# Tuning a minibinder against a Thalassotalea STAS/SEC14 protein

The target is a STAS/SEC14 domain-containing protein from Thalassotalea, possibly a single domain of it.

Target sequence: MNKQFSAHGYCEIEVADNIIYIDAFGPWNEEYFEILHQKLMATRGLVDQNNFGVYLQPKGEAIATVNGVTKHTAFLMQSKVKVVAINLSECDTKFVTKDLCARIYTSCDIKHQFFDDKDQAQAWLGSFIQTVD

Starting binder: MPKPFDLDFDDDDDEDAAEFYELARRAYRLYQEHEELGSDESELYLLLEYAADVGRRVESEDEAKEYLRTLIRLLRIAIEELEEAEEQ

This is the structural model for those sequences.
């Protein structure tokens, strides 16, 4: 039996209009990202893989362990996500979370922007996500 | 290259700094006692290297406090995971 730790954190995922909405309550460890990645793989059929975006709302102490960051970065490098909007309005650790997200997304060549308002984040994502086939 | 005991938090908020050093010391002892349990040695050193890198970019007292509390939380998670490994 491989060594396993309890997952720290949880998320809620919804999909609408080619946007994957993620409410993510931190802090996060490697086991959390295993669960997150399984849930994200389940969304592949619900969005156009060539024309989708992610809305991320980190909540609470939205920080991650080093092994968690490594695991998530590897997952994102194999994904087709091109754009992520991050709403920091409910994040208690805005400086650290902003730095963490910027490091991850920049390393994966993923376009990203930070917001304090959901409507502004959605509008920004909409400028990259075409509604026509 | 950061060392575990060379983090210099020379500020007036001694309670958080003392907590950080106490937790870091405990994490290091647990790591030394149980290094076969899990982690290559890199997890703790990578956390401290990340901490030093972010600390160089901190530009305000509020950012410094947020950063220190983040480190404390991550160290507590690391300690908790090492303790879970001991139960096996």
């Amino acid at each position: 039996m491989n060594k396993q730790f309890s997952a720290h954190g949880y998320c809620e995922i919804e999909v609408a209009d080619n946007i994957i909405y993620i409410d993510a309550f931190g802090p996060w460890n490697e086991e959390y990202f295993e669960i997150l990645h399984q849930k994200l793989m389940a969304t592949r059929g619900l969005v156009d893989q060539n024309n989708f975006g992610v809305y991320l709302q980190p909540k609470g102490e939205a920080i991650a362990t080093v092994n968690g960051v490594t695991k998530h970065t590897a997952f994102l490098m194999q994904s087709k996500v091109k754009v992520v909007a991050i709403n920091l309005s409910e994040c208690d650790t805005k400086f650290v979370t902003k730095d963490l997200c910027a490091r991850i997304y920049t390393s994966c060549d993923i376009k990203h922007q930070f917001f304090d308002d959901k409507d502004q984040a959605q509008a920004w994502l909409g400028s990259f996500i075409q509604t026509v086939d | 290259m950061p060392k575990p005991f060379d983090l210099d938090f020379d500020d007036d908020d001694d309670e958080d700094a003392a907590e950080f050093y106490e937790l870091a010391r405990r994490a290091y002892r647990l790591y030394q006692e149980h290094e076969e349990l899990g982690s290559d040695e890199s997890e703790l050193y990578l956390l401290l290297e990340y901490a030093a890198d972010v600390g160089r970019r901190v530009e305000s007292e509020d950012e410094a406090k947020e950063y220190l509390r983040t480190l404390i939380r991550l160290l507590r998670i690391a300690i908790e995971e090492l303790e879970e490994a001991e139960e096996q």

All the structures and binding effects here are computed, and none has been measured.

## Step 1: E36K and E84M

In the presence of E36K and E84M, predicted binding appears essentially unaffected. Binder position 36, in helix 1, has no lasting contact with the target as either glutamate or lysine. In helix 3, Met84 rests against the target's Phe5 just as Glu84 does, so the greasier side chain finds no new partner. The starting design remains the incumbent.

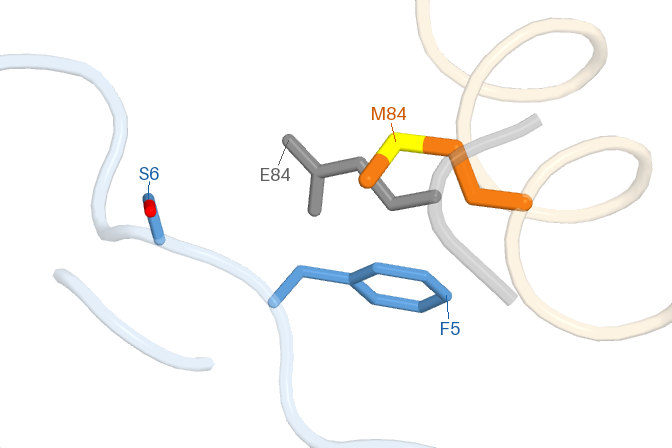
E84M near the target's Phe5 and Ser6, with the old side chain in gray, the new one in orange and target residues in blue. In every panel, a dashed line is a polar contact in that particular model; the discussion ignores those that don't recur across predictions.

## Step 2: R57I and E81D

Computed for R57I with E81D: roughly unaltered binding. In helix 2, Ile57 gives up the arginine's salt bridge to the target's Asp99, but also removes a positive charge from beside its Arg103. In helix 3, Asp81 trades a hydrogen bond with the target's Asn29 for one with His8, and no longer sits close to the like-charged Glu31. Gains and losses may cancel, and neither replacement is kept.

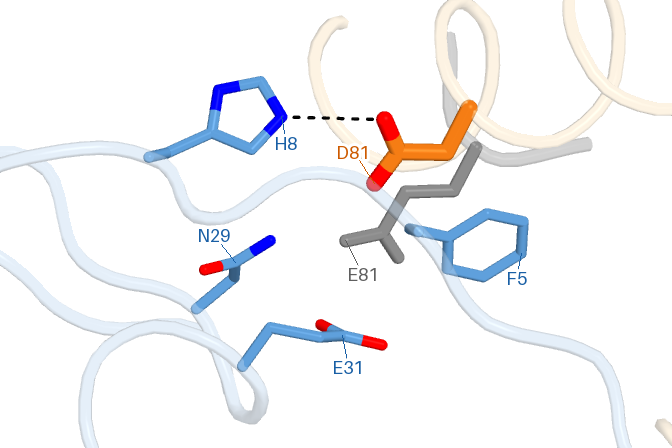
E81D with the target's Phe5, His8, Asn29 and Glu31.

## Step 3: D53E and T70S

The variant with D53E and T70S is predicted to be a better binder than the incumbent, and takes its place. The contacts don't show why. Glu53 in helix 2 keeps the aspartate's salt bridge to the target's Arg103, and Ser70 in helix 3 lies against the target's Ile63 and Val96, as threonine does. A longer acid might reach more comfortably, or a smaller residue might fit more easily, but the two effects cannot be separated.

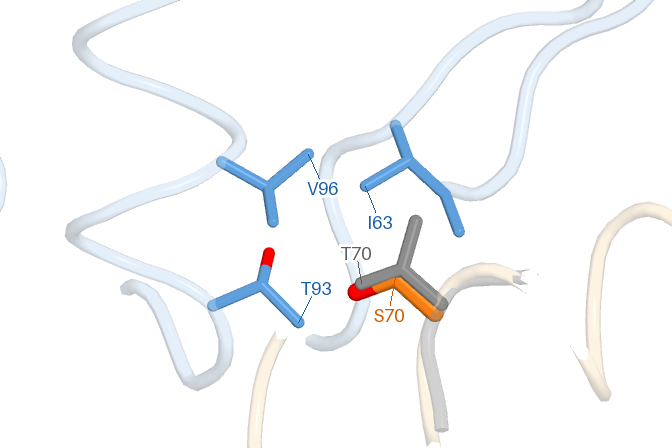
T70S with the target's Ile63, Thr93 and Val96.

## Step 4: E81R

If you make E81R, predicted binding goes up. The binder's Glu81 hydrogen-bonds to the target's Asn29, but holds a negative charge near its Glu31. Arg81 gives up that hydrogen bond and forms salt bridges with the target's Glu30 and Glu31, while still leaning on Phe5. Turning repulsion into attraction is the likely source of the gain. Nearby, the backbone of the binder's Ala85 picks up a hydrogen bond to the target's Lys3. E81R is carried forward.

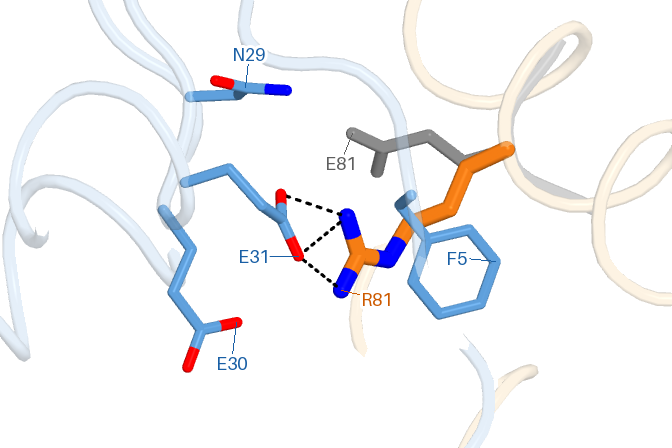
E81R with the target's Phe5, Asn29, Glu30 and Glu31.

## Step 5: R57K

Modelled binding after R57K is about the same. In the incumbent's current model, Arg57 has no persistent partner. Lys57 forms a salt bridge with the target's Asp99, but also comes near its positive Arg103, which may offset the benefit. The binder's Tyr67 meanwhile loses touch with the target's Val96. The incumbent stays.

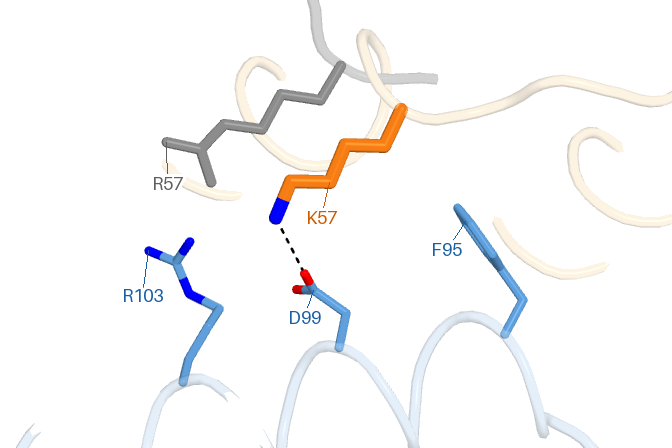
R57K with the target's Phe95, Asp99 and Arg103.

## Step 6: D40Y and R81Y

With D40Y and R81Y present, predicted binding appears sharply diminished, and both are dropped. The binder's loop residue Asp40 only grazes the target's Phe5, and Tyr40 makes no stable contact. Tyr81 still meets Phe5, but offers only a neutral hydrogen bond to the target's Glu31 in place of the arginine's salt bridges. The binder's Glu84 also loses its hydrogen bonds to the target's Ser6. The missing charge is a plausible cause, though D40Y may share the blame.

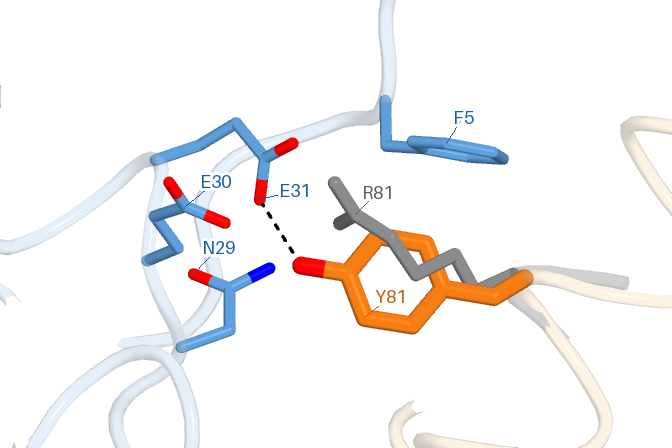
R81Y with the target's Phe5, Asn29, Glu30 and Glu31.

## Step 7: Q88N

Computed for Q88N: weaker binding. Gln88, the binder's last residue, lies along the target's Lys3 and Gln4 and hydrogen-bonds to the backbone of Gln4. Asn88 retains only the contact with Lys3. It carries the same amide on a chain one carbon shorter, which suggests that reach matters here. Gln88 stays.

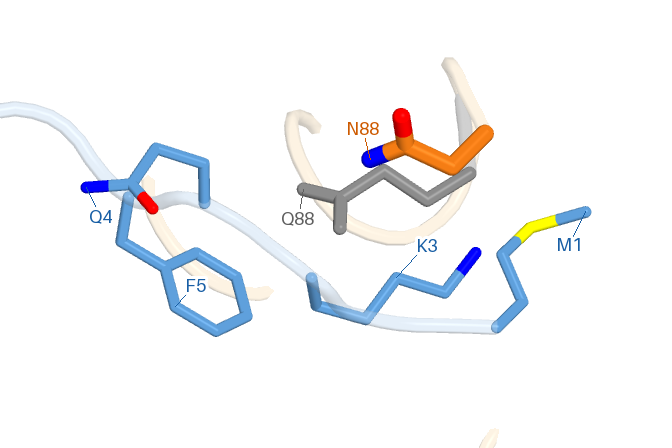
Q88N with the target's Met1, Lys3, Gln4 and Phe5.

## Step 8: R81D

The R81D variant is predicted to bind less well than the incumbent. Asp81 touches the target's Phe5 and hydrogen-bonds to His8, as in step 2, but this time the price is the arginine's salt bridges to Glu30 and Glu31. The binder's Glu84 also slips away from Phe5 and the Ser6 backbone. This lone replacement supports the idea that the target's acidic patch prefers a positive partner, and Arg81 stays.

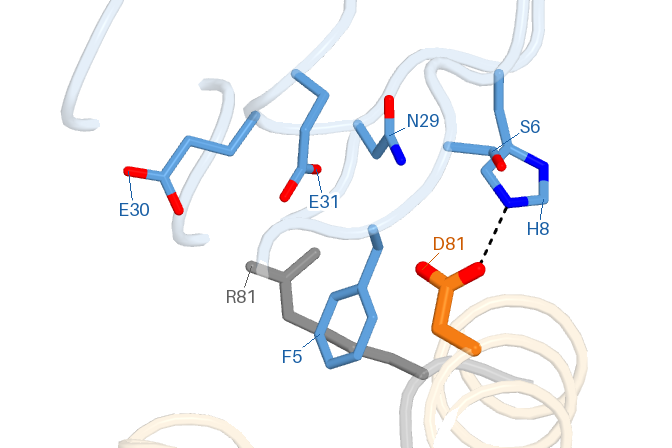
R81D with the target's Phe5, Ser6, His8, Asn29, Glu30 and Glu31.

## Step 9: V58A

Make V58A, and computed binding goes up. Val58, in the loop between binder helices 2 and 3, has no consistent target contact at this stage, and Ala58 only brushes the target's Phe95. Elsewhere, the binder's Glu43 stops resting against the target's Asn67. These contacts don't explain the gain, although a smaller side chain might let the loop settle more easily. V58A joins the incumbent.

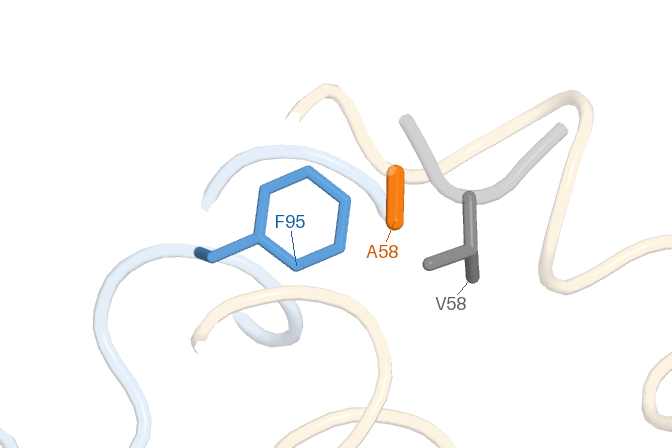
V58A beside the target's Phe95.

## Step 10: R81E and A85E

Predicted binding after R81E and A85E is much weaker. Glu81 regains the hydrogen bond to the target's Asn29, but forfeits the salt bridges and again faces the negative Glu31. One turn along helix 3, Glu85 touches the target's Lys3 but lacks the alanine's backbone hydrogen bond to it and its contact with Phe5. The binder's Gln88 also lets go of the target's Gln4. Reversing step 4 probably accounts for part of the loss, and A85E may add to it. Both are discarded.

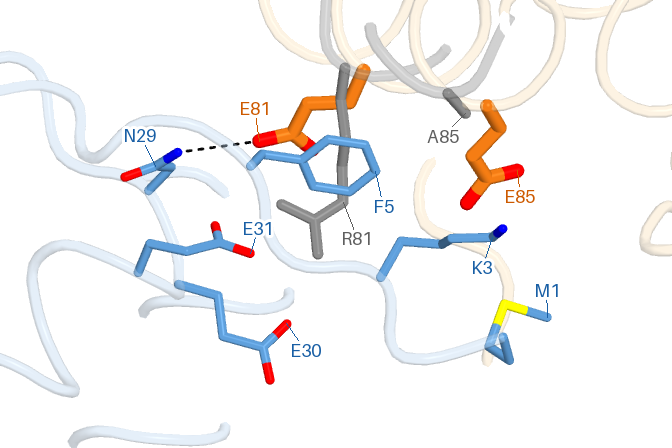
R81E and A85E with the target's Lys3, Phe5, Asn29, Glu30 and Glu31.

## Step 11: S42A and A85L

In the presence of S42A and A85L, modelled binding appears diminished. Ser42 in helix 2 makes glancing contact with the target's Asn67, which Ala42 does not sustain. Leu85 stays against the target's Phe5 but loses the backbone hydrogen bond to Lys3. Other contacts fade too, including the one between the binder's Tyr50 and the target's Val66. Either replacement could be responsible, and the incumbent is unchanged.

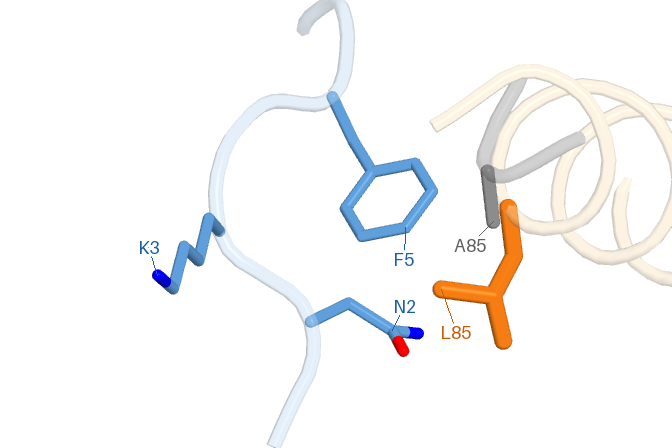
A85L with the target's Asn2, Lys3 and Phe5.

## Step 12: R57K and Y67V

Computed for R57K with Y67V: tighter binding, so both are carried forward. Arg57 now pairs with the target's Asp99 and sits near its Arg103, and Lys57 does the same. In helix 3, Tyr67 touches the target's Phe95 and Val96, while the smaller Val67 touches only Phe95. The binder's Val54 gains contact with Asp99.

Since R57K alone makes little difference in step 5, removing the bulky ring may be what helps. That comparison predates V58A, however, and Y67V is not tested by itself.

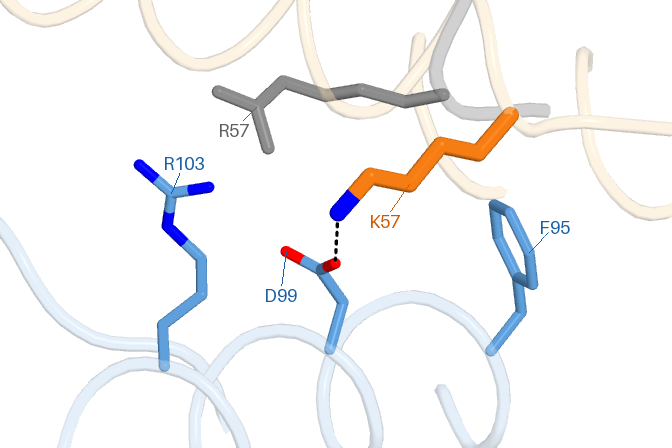
R57K with the target's Phe95, Asp99 and Arg103.

## Step 13: Y50W

The Y50W variant is predicted to be about as good a binder as the incumbent. Tyr50 in helix 2 hydrogen-bonds to the target's Asp99 and lies against its Arg103. Trp50 exchanges these for a hydrophobic contact with the target's Val96, apparently an even trade. Tyrosine is retained.

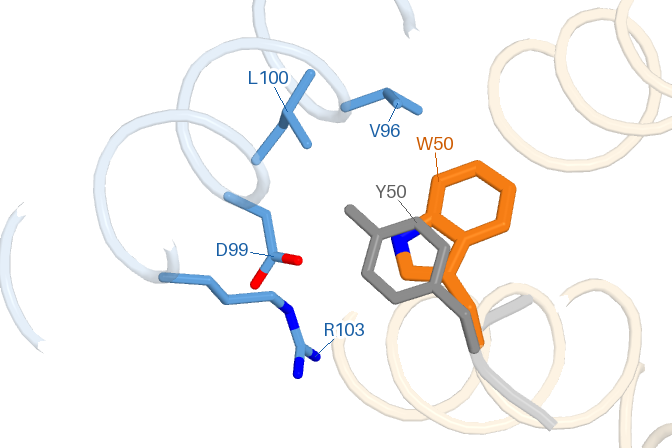
Y50W with the target's Val96, Asp99, Leu100 and Arg103.

## Step 14: E84K

If you make E84K, expected binding goes down. The binder's Glu84 rests on the target's Phe5 and hydrogen-bonds to both the backbone and side chain of Ser6. Lys84 keeps only the Phe5 contact, and its amine cannot accept hydrogen bonds as a carboxylate does. The binder's Ala85 and Gln88 loosen their hold as well, so Glu84 seems to help anchor this end of the helix. Those Ser6 bonds are absent from the starting design, which may be why methionine costs nothing evident in step 1. Glu84 stays.

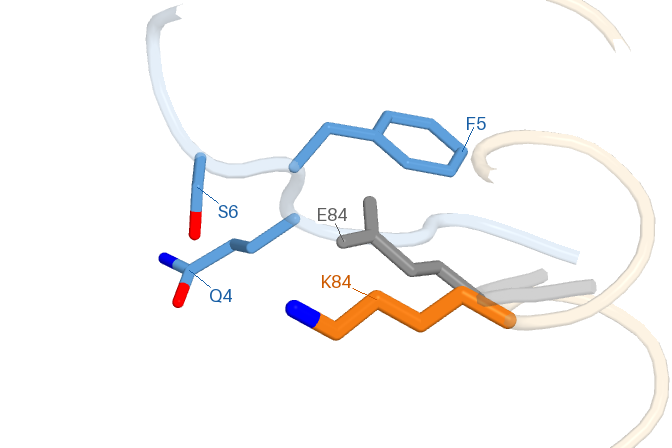
E84K with the target's Gln4, Phe5 and Ser6.

## Step 15: E84P

Binding after E84P is predicted to be far weaker. Pro84 holds on to neither the target's Phe5 nor its Ser6, and the binder's Ala85 and Gln88 again lose interactions. Proline lacks the backbone NH that a helix relies on, so it probably distorts the end of helix 3 as well as removing the carboxylate. The incumbent stands.

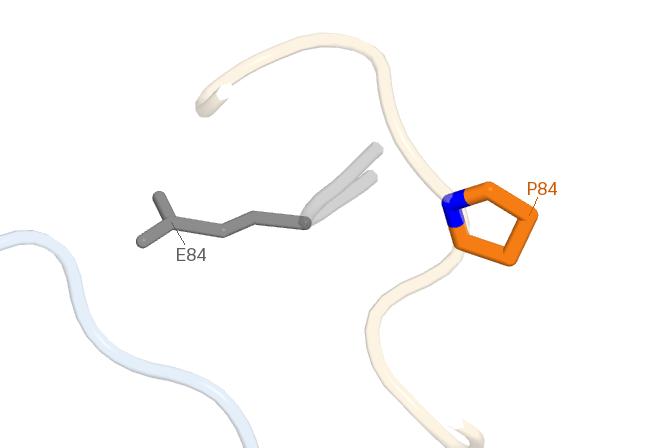
E84P, with the old binder laid onto the new pose and no target residue close enough to draw.

## Step 16: A58Y, E84L and Q88E

With A58Y, E84L and Q88E together, predicted binding appears reduced. Ala58 by now sits against the target's Phe95, and Tyr58 simply keeps that partner. Leu84 touches the target's Phe5 but cannot replace the glutamate's hydrogen bonds to Ser6, and Glu88 loses the glutamine's hold on Lys3 and Gln4. New hydrogen bonds from the binder's Glu43 to the target backbone at Val66 and Asn67 evidently fall short of compensating. The result fits steps 7 and 14 without singling out one replacement, and none is kept.

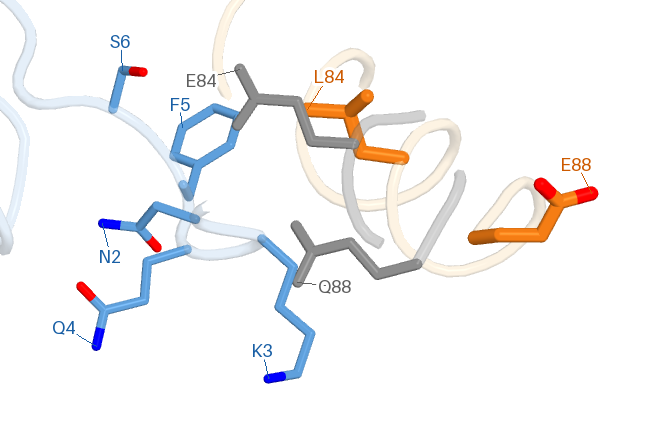
E84L and Q88E with the target's Asn2, Lys3, Gln4, Phe5 and Ser6.

## Step 17: L46R, K65R and A85L

Computed for L46R, K65R and A85L: tighter binding, and all three enter the incumbent. In helix 2, Arg46 preserves the leucine's contact with the target's Val66 and adds a hydrogen bond to Asn67. Arginine suits such a spot because it has both a hydrocarbon stem and a polar tip. Binder position 65 stays clear of the target either way. Leu85 touches the target's Lys3 and Phe5, as alanine does, but lacks the backbone hydrogen bond.

Arg46 offers the most visible explanation, though it is not isolated. A85L also belongs to the weaker pair in step 11, so its own effect remains unclear.

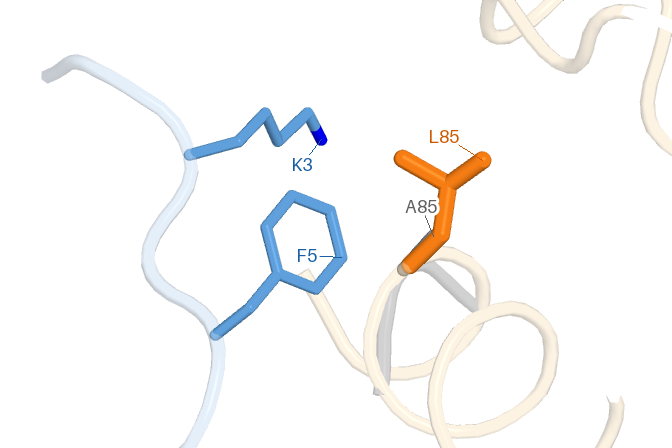
A85L with the target's Lys3 and Phe5.

## Step 18: L23V and A78I

The variant with L23V and A78I is predicted to bind about as well as the incumbent. Neither binder position 23 in helix 1 nor position 78 in helix 3 engages the target, before or after. Small shifts elsewhere, such as the binder's Ile77 meeting the target's Thr65 and its Glu43 approaching the like-charged Glu30, bring no clear net change. Neither replacement is kept.

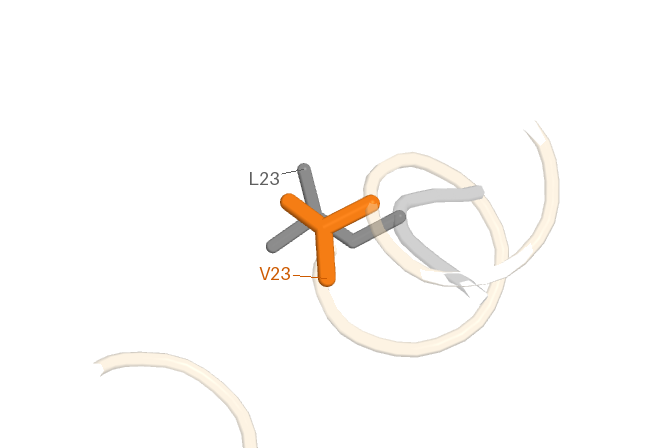
L23V, with no target residue close enough to draw.

## The final design

The best design is the incumbent from step 17, carrying L46R, D53E, R57K, V58A, K65R, Y67V, T70S, E81R and A85L. It is predicted to bind far better than the starting design, with a confidently modelled interface.

Final binder: MPKPFDLDFDDDDDEDAAEFYELARRAYRLYQEHEELGSDESELYRLLEYAAEVGRKAESEDEAREVLRSLIRLLRIAIERLEELEEQ

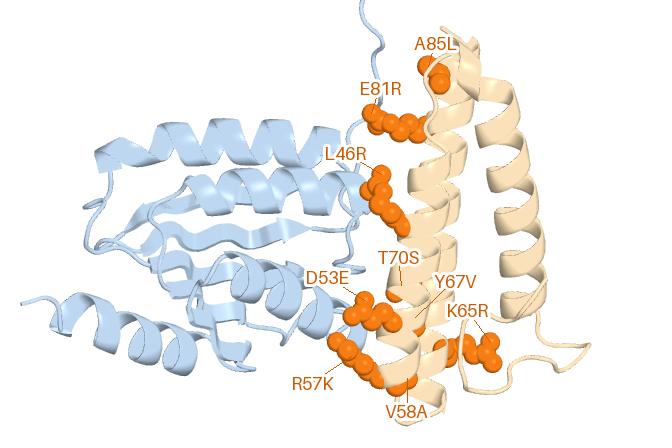
The final complex, with the target in pale blue, the binder in pale orange and side chains that differ from the start as orange spheres.

## What this target wants

The predictions most clearly favor a long, positive side chain at binder position 81, where arginine pairs with the target's Glu30 and Glu31. Next to it, they favor glutamate at 84 to hydrogen-bond with the target's Ser6, and glutamine at 88 to reach the Gln4 backbone.

Around the target's Phe95 and Val96, the favored designs carry compact residues: Ala58, Val67 and Ser70, though only the alanine is tested alone. Along helix 2, they use Arg46 against the target's Val66 and Asn67, an aromatic ring at 50, Glu53 opposite Arg103 and Lys57 opposite Asp99.

Several helix 3 residues hold the middle of the modelled interface and are never varied. Glu66 hydrogen-bonds to the target backbone from Lys94 to Val96, Arg73 pairs with the target's Glu61, and the hydrophobic Leu74 and Ile77 cover its Ile63 and Pro27, respectively.

The predictions argue against an acid at binder position 81, and probably tyrosine too. They also disfavor giving up the carboxylate at 84 once it engages the target's Ser6, especially for proline, and shortening the side chain at 88.